Biochemist: What are we starting from? I have these sequences.

The target, an archaeal Holliday junction resolvase or one domain of it: MGKLKRGIAEEYLYKNKLQKSGNFVFRVAGSLSPADLIVVTKDKVKFIQVKYTKKKCYYFSRFDIEEWKNLKKLKEWNPNIEIEFVIIFKRGMGKKPRIVILRPSVDELPKKVEIPKD

The starting nanobody: QVKLEESGGGLVQAGGSLRLSCAASGRTFSNYIMGWFRQTPGKERELVAAISPDGRDTHYADSVKGRFTISRDNAKSTVYLQMNSLKPEDTAVYYCAAFDLVTGNWYWGPGTQVTVSS

Predicted complex (target, then binder):
Amino acid sequence: MGKLKRGIAEEYLYKNKLQKSGNFVFRVAGSLSPADLIVVTKDKVKFIQVKYTKKKCYYFSRFDIEEWKNLKKLKEWNPNIEIEFVIIFKRGMGKKPRIVILRPSVDELPKKVEIPKD
Amino acid sequence: QVKLEESGGGLVQAGGSLRLSCAASGRTFSNYIMGWFRQTPGKERELVAAISPDGRDTHYADSVKGRFTISRDNAKSTVYLQMNSLKPEDTAVYYCAAFDLVTGNWYWGPGTQVTVSS
Repeated sequence: MGKLKRGIAEEYLYKNKLQKSGNFVFRVAGSLSPADLIVVTKDKVKFIQVKYTKKKCYYFSRFDIEEWKNLKKLKEWNPNIEIEFVIIFKRGMGKKPRIVILRPSVDELPKKVEIPKD
Repeated sequence: QVKLEESGGGLVQAGGSLRLSCAASGRTFSNYIMGWFRQTPGKERELVAAISPDGRDTHYADSVKGRFTISRDNAKSTVYLQMNSLKPEDTAVYYCAAFDLVTGNWYWGPGTQVTVSS
């Protein structure tokens, strides 16, 4: 009697989307990796943390803030590493999800992000 | 702090096979994403294949899919590249590489020459 953890299916869908662009994308257990997805290219590695919600707004938790700080620290130490937070807003049956991507130029995480308008 | 050494390169006729090995010395082999890169003179190095720490997730460049197989034996701290149906365009120096997910550092072997004659 297994069931999907919250957001795992969305991680795999996003992984598959990235792979269609020709990227080598790994999903690695949290005990071994600071991020959910690892994109490897010939000269760069991107760490992607995936967040999921069914709501119209995503509020960043203390855990999210700590994760962001740890990823930024890794980037500071290793300039050929890229980092992203990816927020996936699920919209229900038959509708495509909306995605917000946050990148290293963001000094601090905002309090929240809203689902992008249609 | 891992030292990598490739073996198994050489001269082979088109249509033939070779198996490359990469032995790792040092700590924590099971924590690394392992990869094979190749480079011909005058060209940028190409990411050929990569494999997750547990060996379950593998990726290949389009140019080698169906012909090359990456695998690893964590008990022996070794990664392999089985190369079948070799073509002259596979001629290159092949490099074993390890990516440490914790530190963000890459480690490289010295490379092994593969030459495929027509």

Structural biologist: All structures and outcomes here come from a prediction model, and real binding may differ. Numbering is sequential along each chain, with no antibody scheme. The nanobody lies across target strands bearing F24, F26, I38 and V40. CDR1 and CDR2 meet at the target's F26, CDR3 reaches its V45, F47 and N78, and framework E44 forms a salt bridge with its K42.

Biochemist: Take I33→V in the binder's CDR1. The isoleucine packs against the target's F26 and I38.

Structural biologist: It underperforms the starting design badly in silico, with no reliable binding mode. Valine is just a methyl group shorter, so this hydrophobic patch probably demands a close fit.

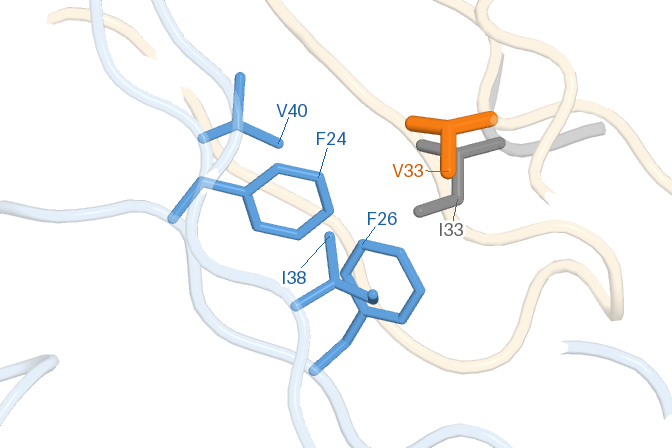
I33→V near target F26 and I38, with the old side chain gray, the new one orange and target residues blue. Only one of the repeated predictions is pictured each time, with dashes for its possible hydrogen bonds; the description keeps to bonds found in a majority of the models.

Biochemist: What about L101→I in CDR3, where leucine contacts the target's V28, L32, S33 and I38?

Structural biologist: That variant outperforms the start in silico and becomes the best design so far. Isoleucine keeps those contacts except L32, which binder V102 picks up, and its backbone hydrogen-bonds to target S33. Binder H59 also gains a hydrogen bond to target Q19. Branching nearer the backbone may seat the loop better.

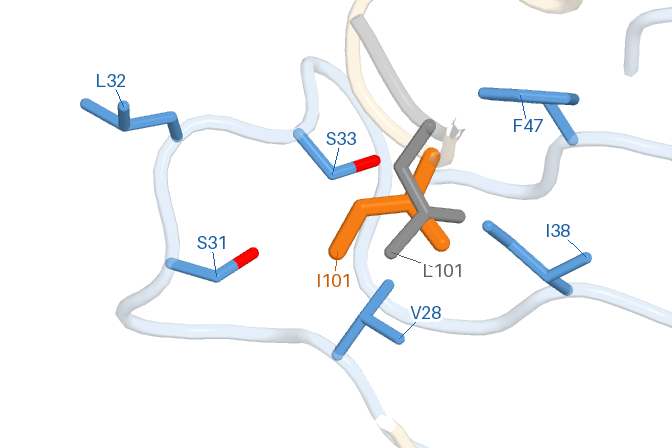
L101→I among target V28, L32, S33 and I38.

Biochemist: With I101 carried forward, what does D57→E do? This CDR2 aspartate pairs with the target's K15 and rests on its F26.

Structural biologist: It ties with the best design so far in silico and isn't kept. Glutamate preserves both contacts and adds a hydrogen bond to the backbone of target R27. Losses elsewhere, including binder I101's bond to target S33, may cancel that gain.

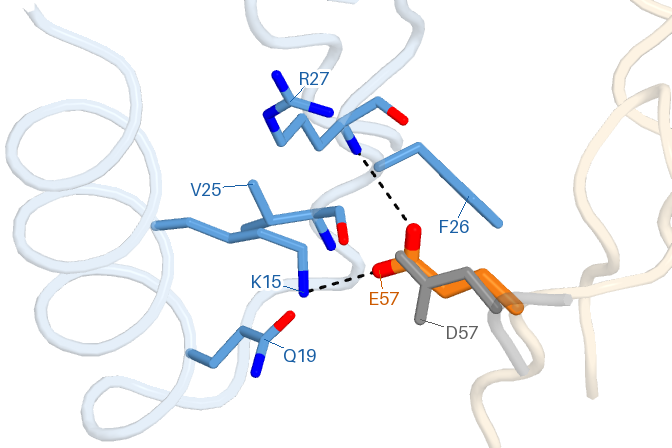
D57→E beside target K15, F26 and R27.

Biochemist: And H59→Q? That CDR2 histidine lies against target Q19, F24, V25 and F26, hydrogen-bonding to Q19 and the V25 backbone.

Structural biologist: The two are about level in silico, so histidine stays. Glutamine loses the bond to Q19 but retains the packing and the backbone bond, suggesting that the ring itself is dispensable.

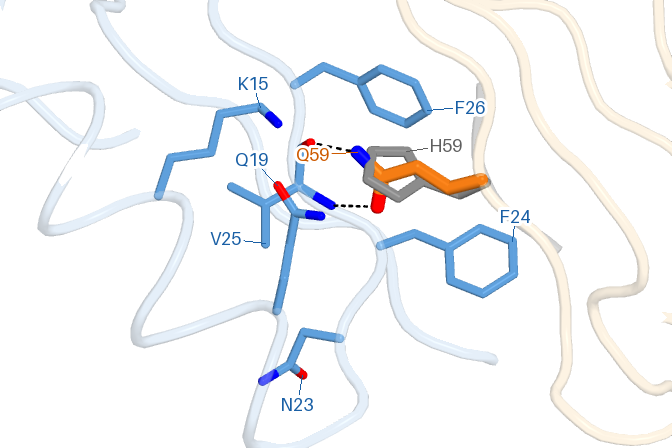
H59→Q near target Q19, F24, V25 and F26.

Biochemist: Back at the aspartate that meets target K15 and F26, how does D57→W fare?

Structural biologist: In silico it underperforms by a wide margin, and the model cannot place it confidently. Tryptophan removes the charge that aspartate and glutamate share and adds bulk. Either could be responsible.

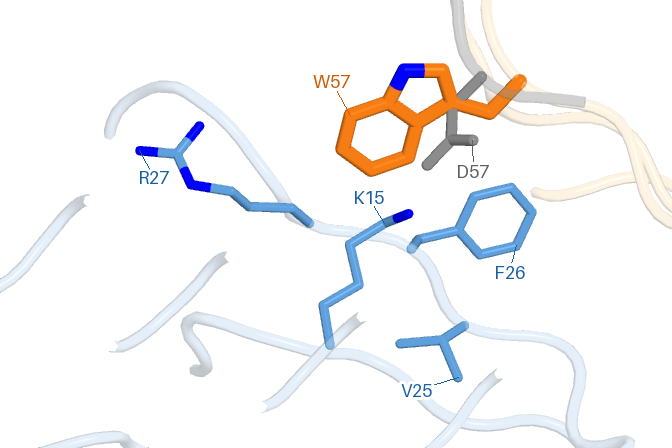
D57→W beside target K15 and F26.

Biochemist: G104→D changes a CDR3 glycine that only grazes the target's F47, L74, N78 and I81.

Structural biologist: This underperforms heavily in silico, leaving no trustworthy complex. A carboxylate is likely unwelcome in such hydrophobic surroundings, and the loop may also need glycine's flexibility.

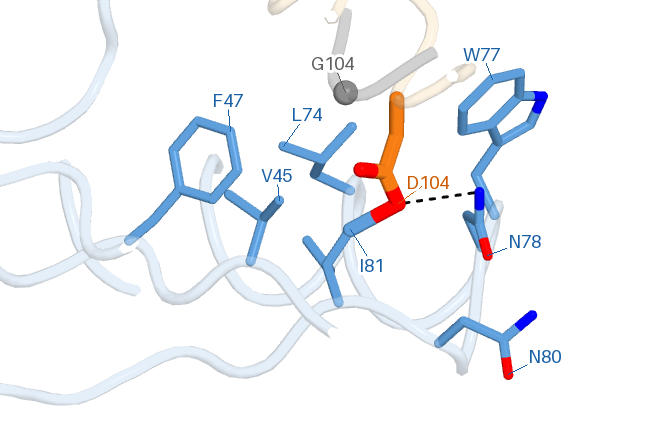
G104→D near target F47, L74, N78 and I81.

Biochemist: What of I33→Y, replacing the isoleucine on target F26 and I38?

Structural biologist: It severely underperforms the best design so far in silico, with no convincing placement. Tyrosine may be too large where valine was too small, which points to a narrow size preference.

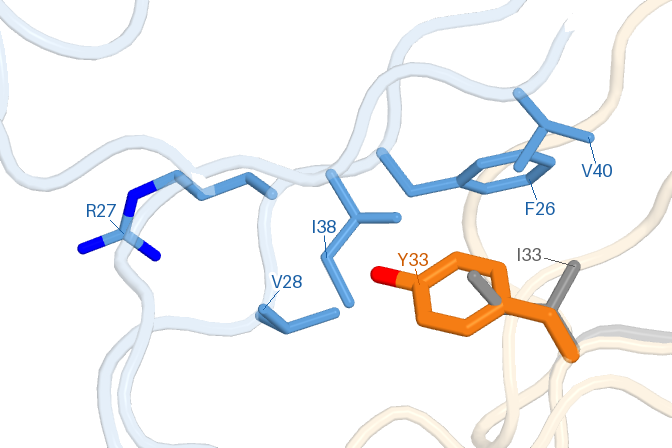
I33→Y laid onto the earlier design's pose, near target F26 and I38.

Biochemist: In CDR2, I51 just brushes the target's F26. What happens with I51→L?

Structural biologist: The variant underperforms in silico. Leucine is equally peripheral, while binder H59 loses its hydrogen bond to target Q19. The contacts explain little, though isoleucine may help support CDR2's shape.

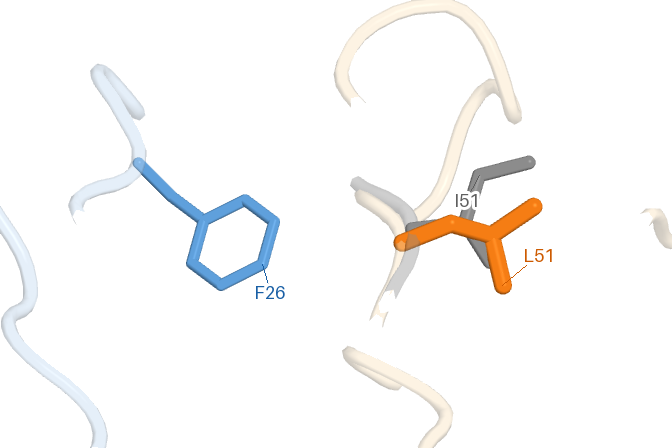
I51→L near target F26.

Biochemist: How about G104→Q, at the glycine skirting target F47, L74, N78 and I81?

Structural biologist: It underperforms greatly in silico. Glutamine packs against F47 and I81, and its backbone bonds to N78, but binder I101 loses its bond to target S33 and binder F99 leaves target I38. Accommodating the side chain probably displaces the loop.

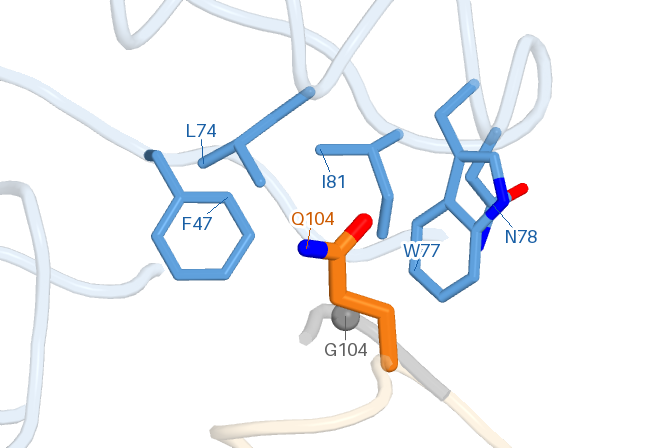
G104→Q among target F47, N78 and I81.

Biochemist: And G104→S, at that same lightly contacting glycine?

Structural biologist: Serine underperforms in silico too, though less severely. It touches target L74 and N78 and makes the backbone bond to N78, yet the same binder I101 and F99 contacts disappear. Even a small side chain seems to disturb CDR3.

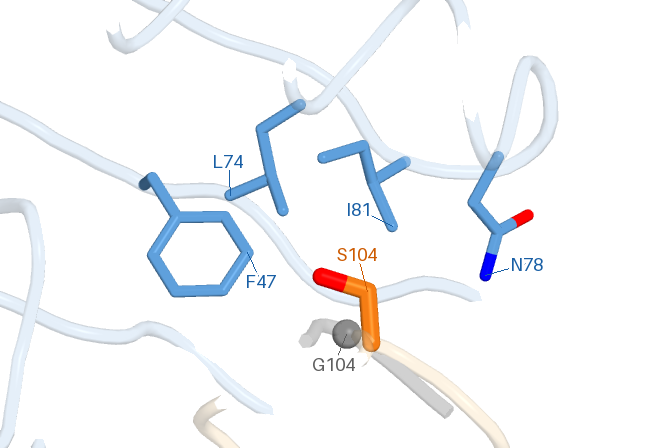
G104→S beside target L74 and N78.

Biochemist: Then G104→Y, facing the same target residues?

Structural biologist: In silico, tyrosine drastically underperforms glycine and yields no credible arrangement. Since acidic, neutral polar and aromatic replacements all lose, limited room or backbone geometry is a likelier explanation than charge alone.

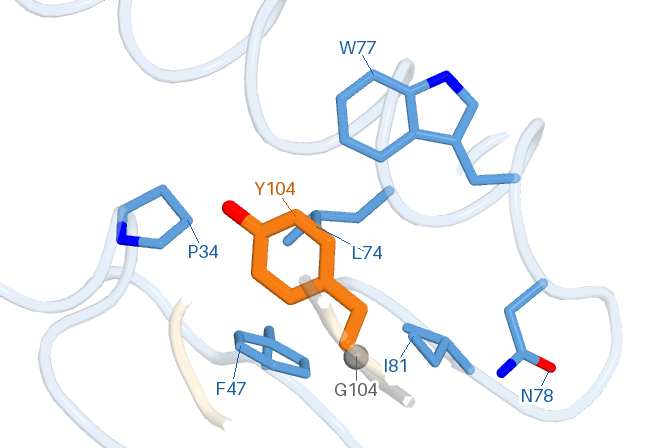
G104→Y near target F47, L74, N78 and I81.

Biochemist: F99→L is also in CDR3. The phenylalanine currently packs against target I38, V45 and F47.

Structural biologist: It outperforms the best design so far in silico and takes its place. Leucine retains only V45, but binder N105 and the backbone of binder G104 now hydrogen-bond to target N78, and framework L47 reaches target K42. A smaller hydrophobic side chain may let the loop settle against N78.

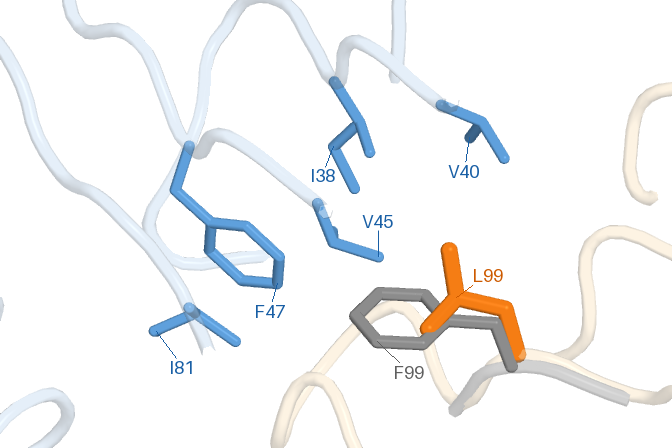
F99→L near target I38, V45 and F47.

Biochemist: With L99 and I101 in place, what about V102→Y? This CDR3 valine has only glancing contact with target L32, P34, F47 and L74.

Structural biologist: There's no clear difference in silico, so valine remains. Tyrosine lies against target L32 and S33, while binder L47 loses target K42. The position seems to have room for a ring without benefiting from it.

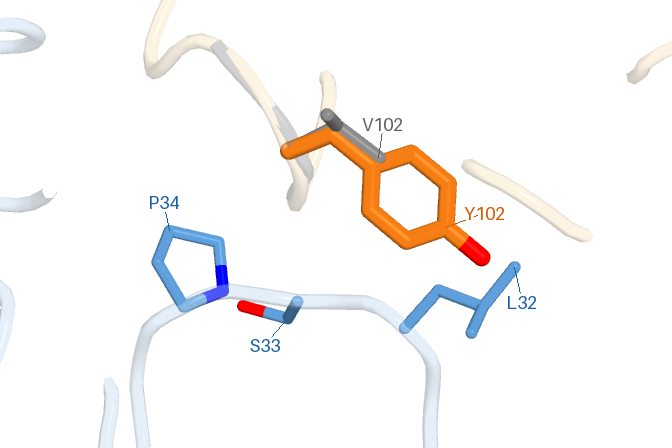
V102→Y beside target L32, S33 and P34.

Biochemist: A50→Q alters the CDR2 alanine sitting on the target's F24 and F26.

Structural biologist: That underperforms sharply in silico, and no dependable complex emerges. Those rings probably leave too little space for a long polar side chain.

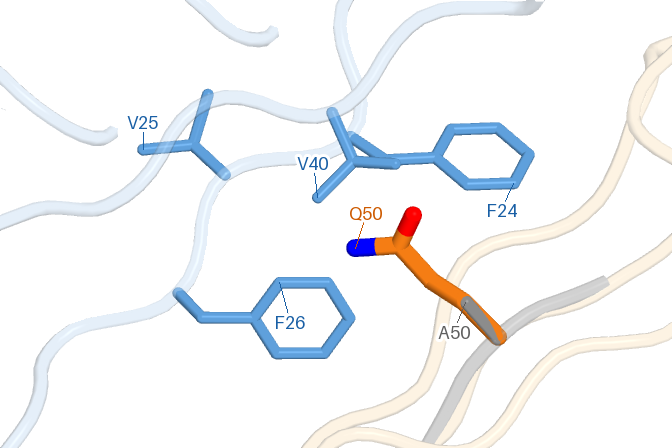
A50→Q laid onto the earlier design's pose, near target F24 and F26.

Biochemist: What does S52→T do, where the CDR2 serine rests on target F26?

Structural biologist: Threonine underperforms serine in silico. It still touches F26, but framework F37 loses target K42, and framework L47 loses target T41 and K42. The added methyl may tilt the nanobody, lifting its framework from that loop.

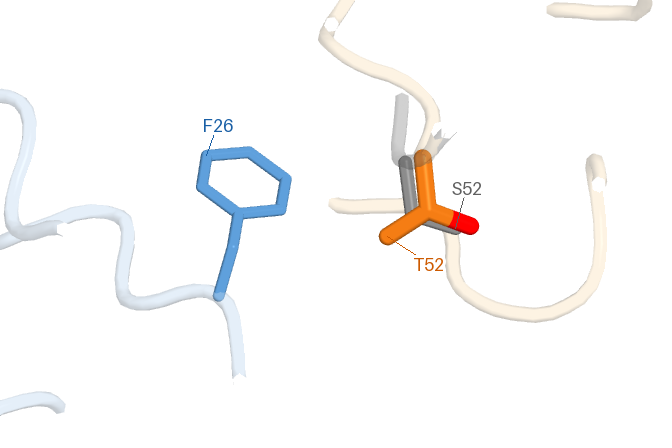
S52→T against target F26.

Biochemist: And N105→D, at the CDR3 asparagine that hydrogen-bonds to target N78?

Structural biologist: It matches the best design so far in silico and isn't adopted. Aspartate keeps the bond, so an oxygen able to accept it may be enough, charged or not.

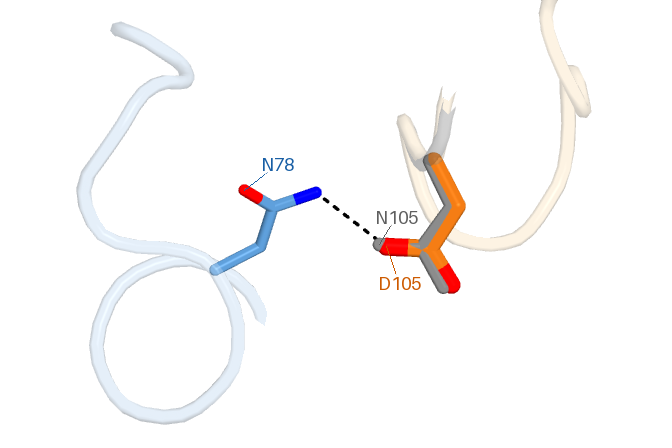
N105→D beside target N78.

Biochemist: What about A50→G, at the alanine on target F24 and F26?

Structural biologist: The result is essentially unchanged in silico, and alanine stays. Glycine scarcely reaches either ring, while binder H59 regains packing with target V25. Taken with glutamine, this suggests that staying small matters more than the methyl's contacts.

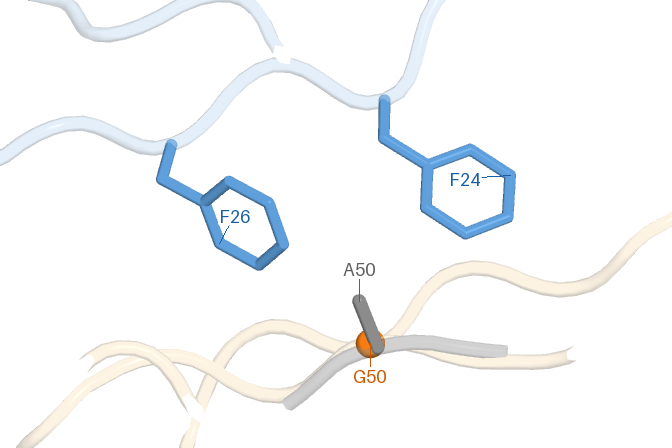
A50→G near target F24 and F26.

Biochemist: And L99→Y, replacing the leucine that touches target V45?

Structural biologist: It underperforms steeply in silico, without a confident placement. Phenylalanine was accommodated here, so the extra hydroxyl may crowd the site or be buried without a partner.

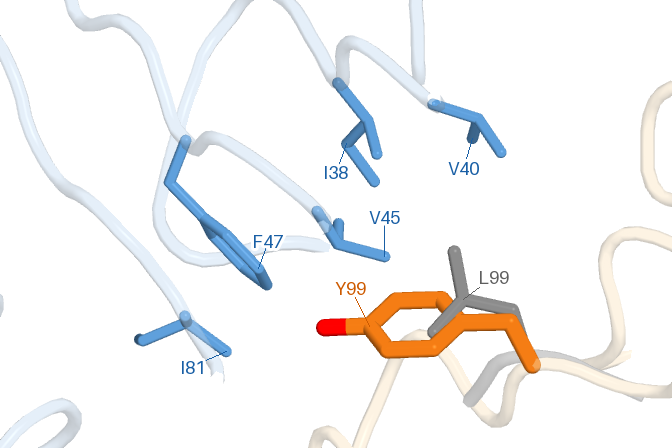
L99→Y near target I38, V45 and F47.

Biochemist: Which design is best overall?

Structural biologist: The one carrying L101→I and F99→L. It outperforms the start by a large margin in silico, and its predicted interface is confident.

Its sequence is: QVKLEESGGGLVQAGGSLRLSCAASGRTFSNYIMGWFRQTPGKERELVAAISPDGRDTHYADSVKGRFTISRDNAKSTVYLQMNSLKPEDTAVYYCAALDIVTGNWYWGPGTQVTVSS

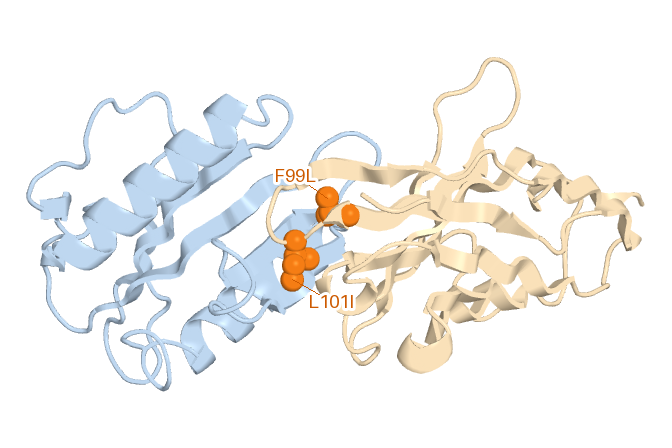
The final complex, with the target pale blue, the binder pale orange and the side chains that differ from the start as orange spheres.

Biochemist: So what does this target want from a binder?

Structural biologist: The predictions favor closely fitted side chains over its hydrophobic strands. On the binder, that means isoleucine at 33 against target F26 and I38, alanine or glycine at 50, and serine at 52, backed by isoleucine at 51. In CDR3 they favor leucine at 99 on target V45, isoleucine at 101 by target V28, S33 and I38, and glycine at 104.

Around that core, they favor an acid at binder 57 for target K15, histidine or glutamine at 59 for the target's V25 backbone, and asparagine or aspartate at 105 for target N78. Binder F37, E44, L47 and W106 also contact the target, around V40 to V45, but were never varied.

They disfavor shrinking or enlarging binder 33, bulk at 50 or 52, tryptophan at 57, tyrosine at 99 and every side chain tried at 104. Extra contacts alone are a poor guide, since a residue can gain them while its neighbors lose theirs.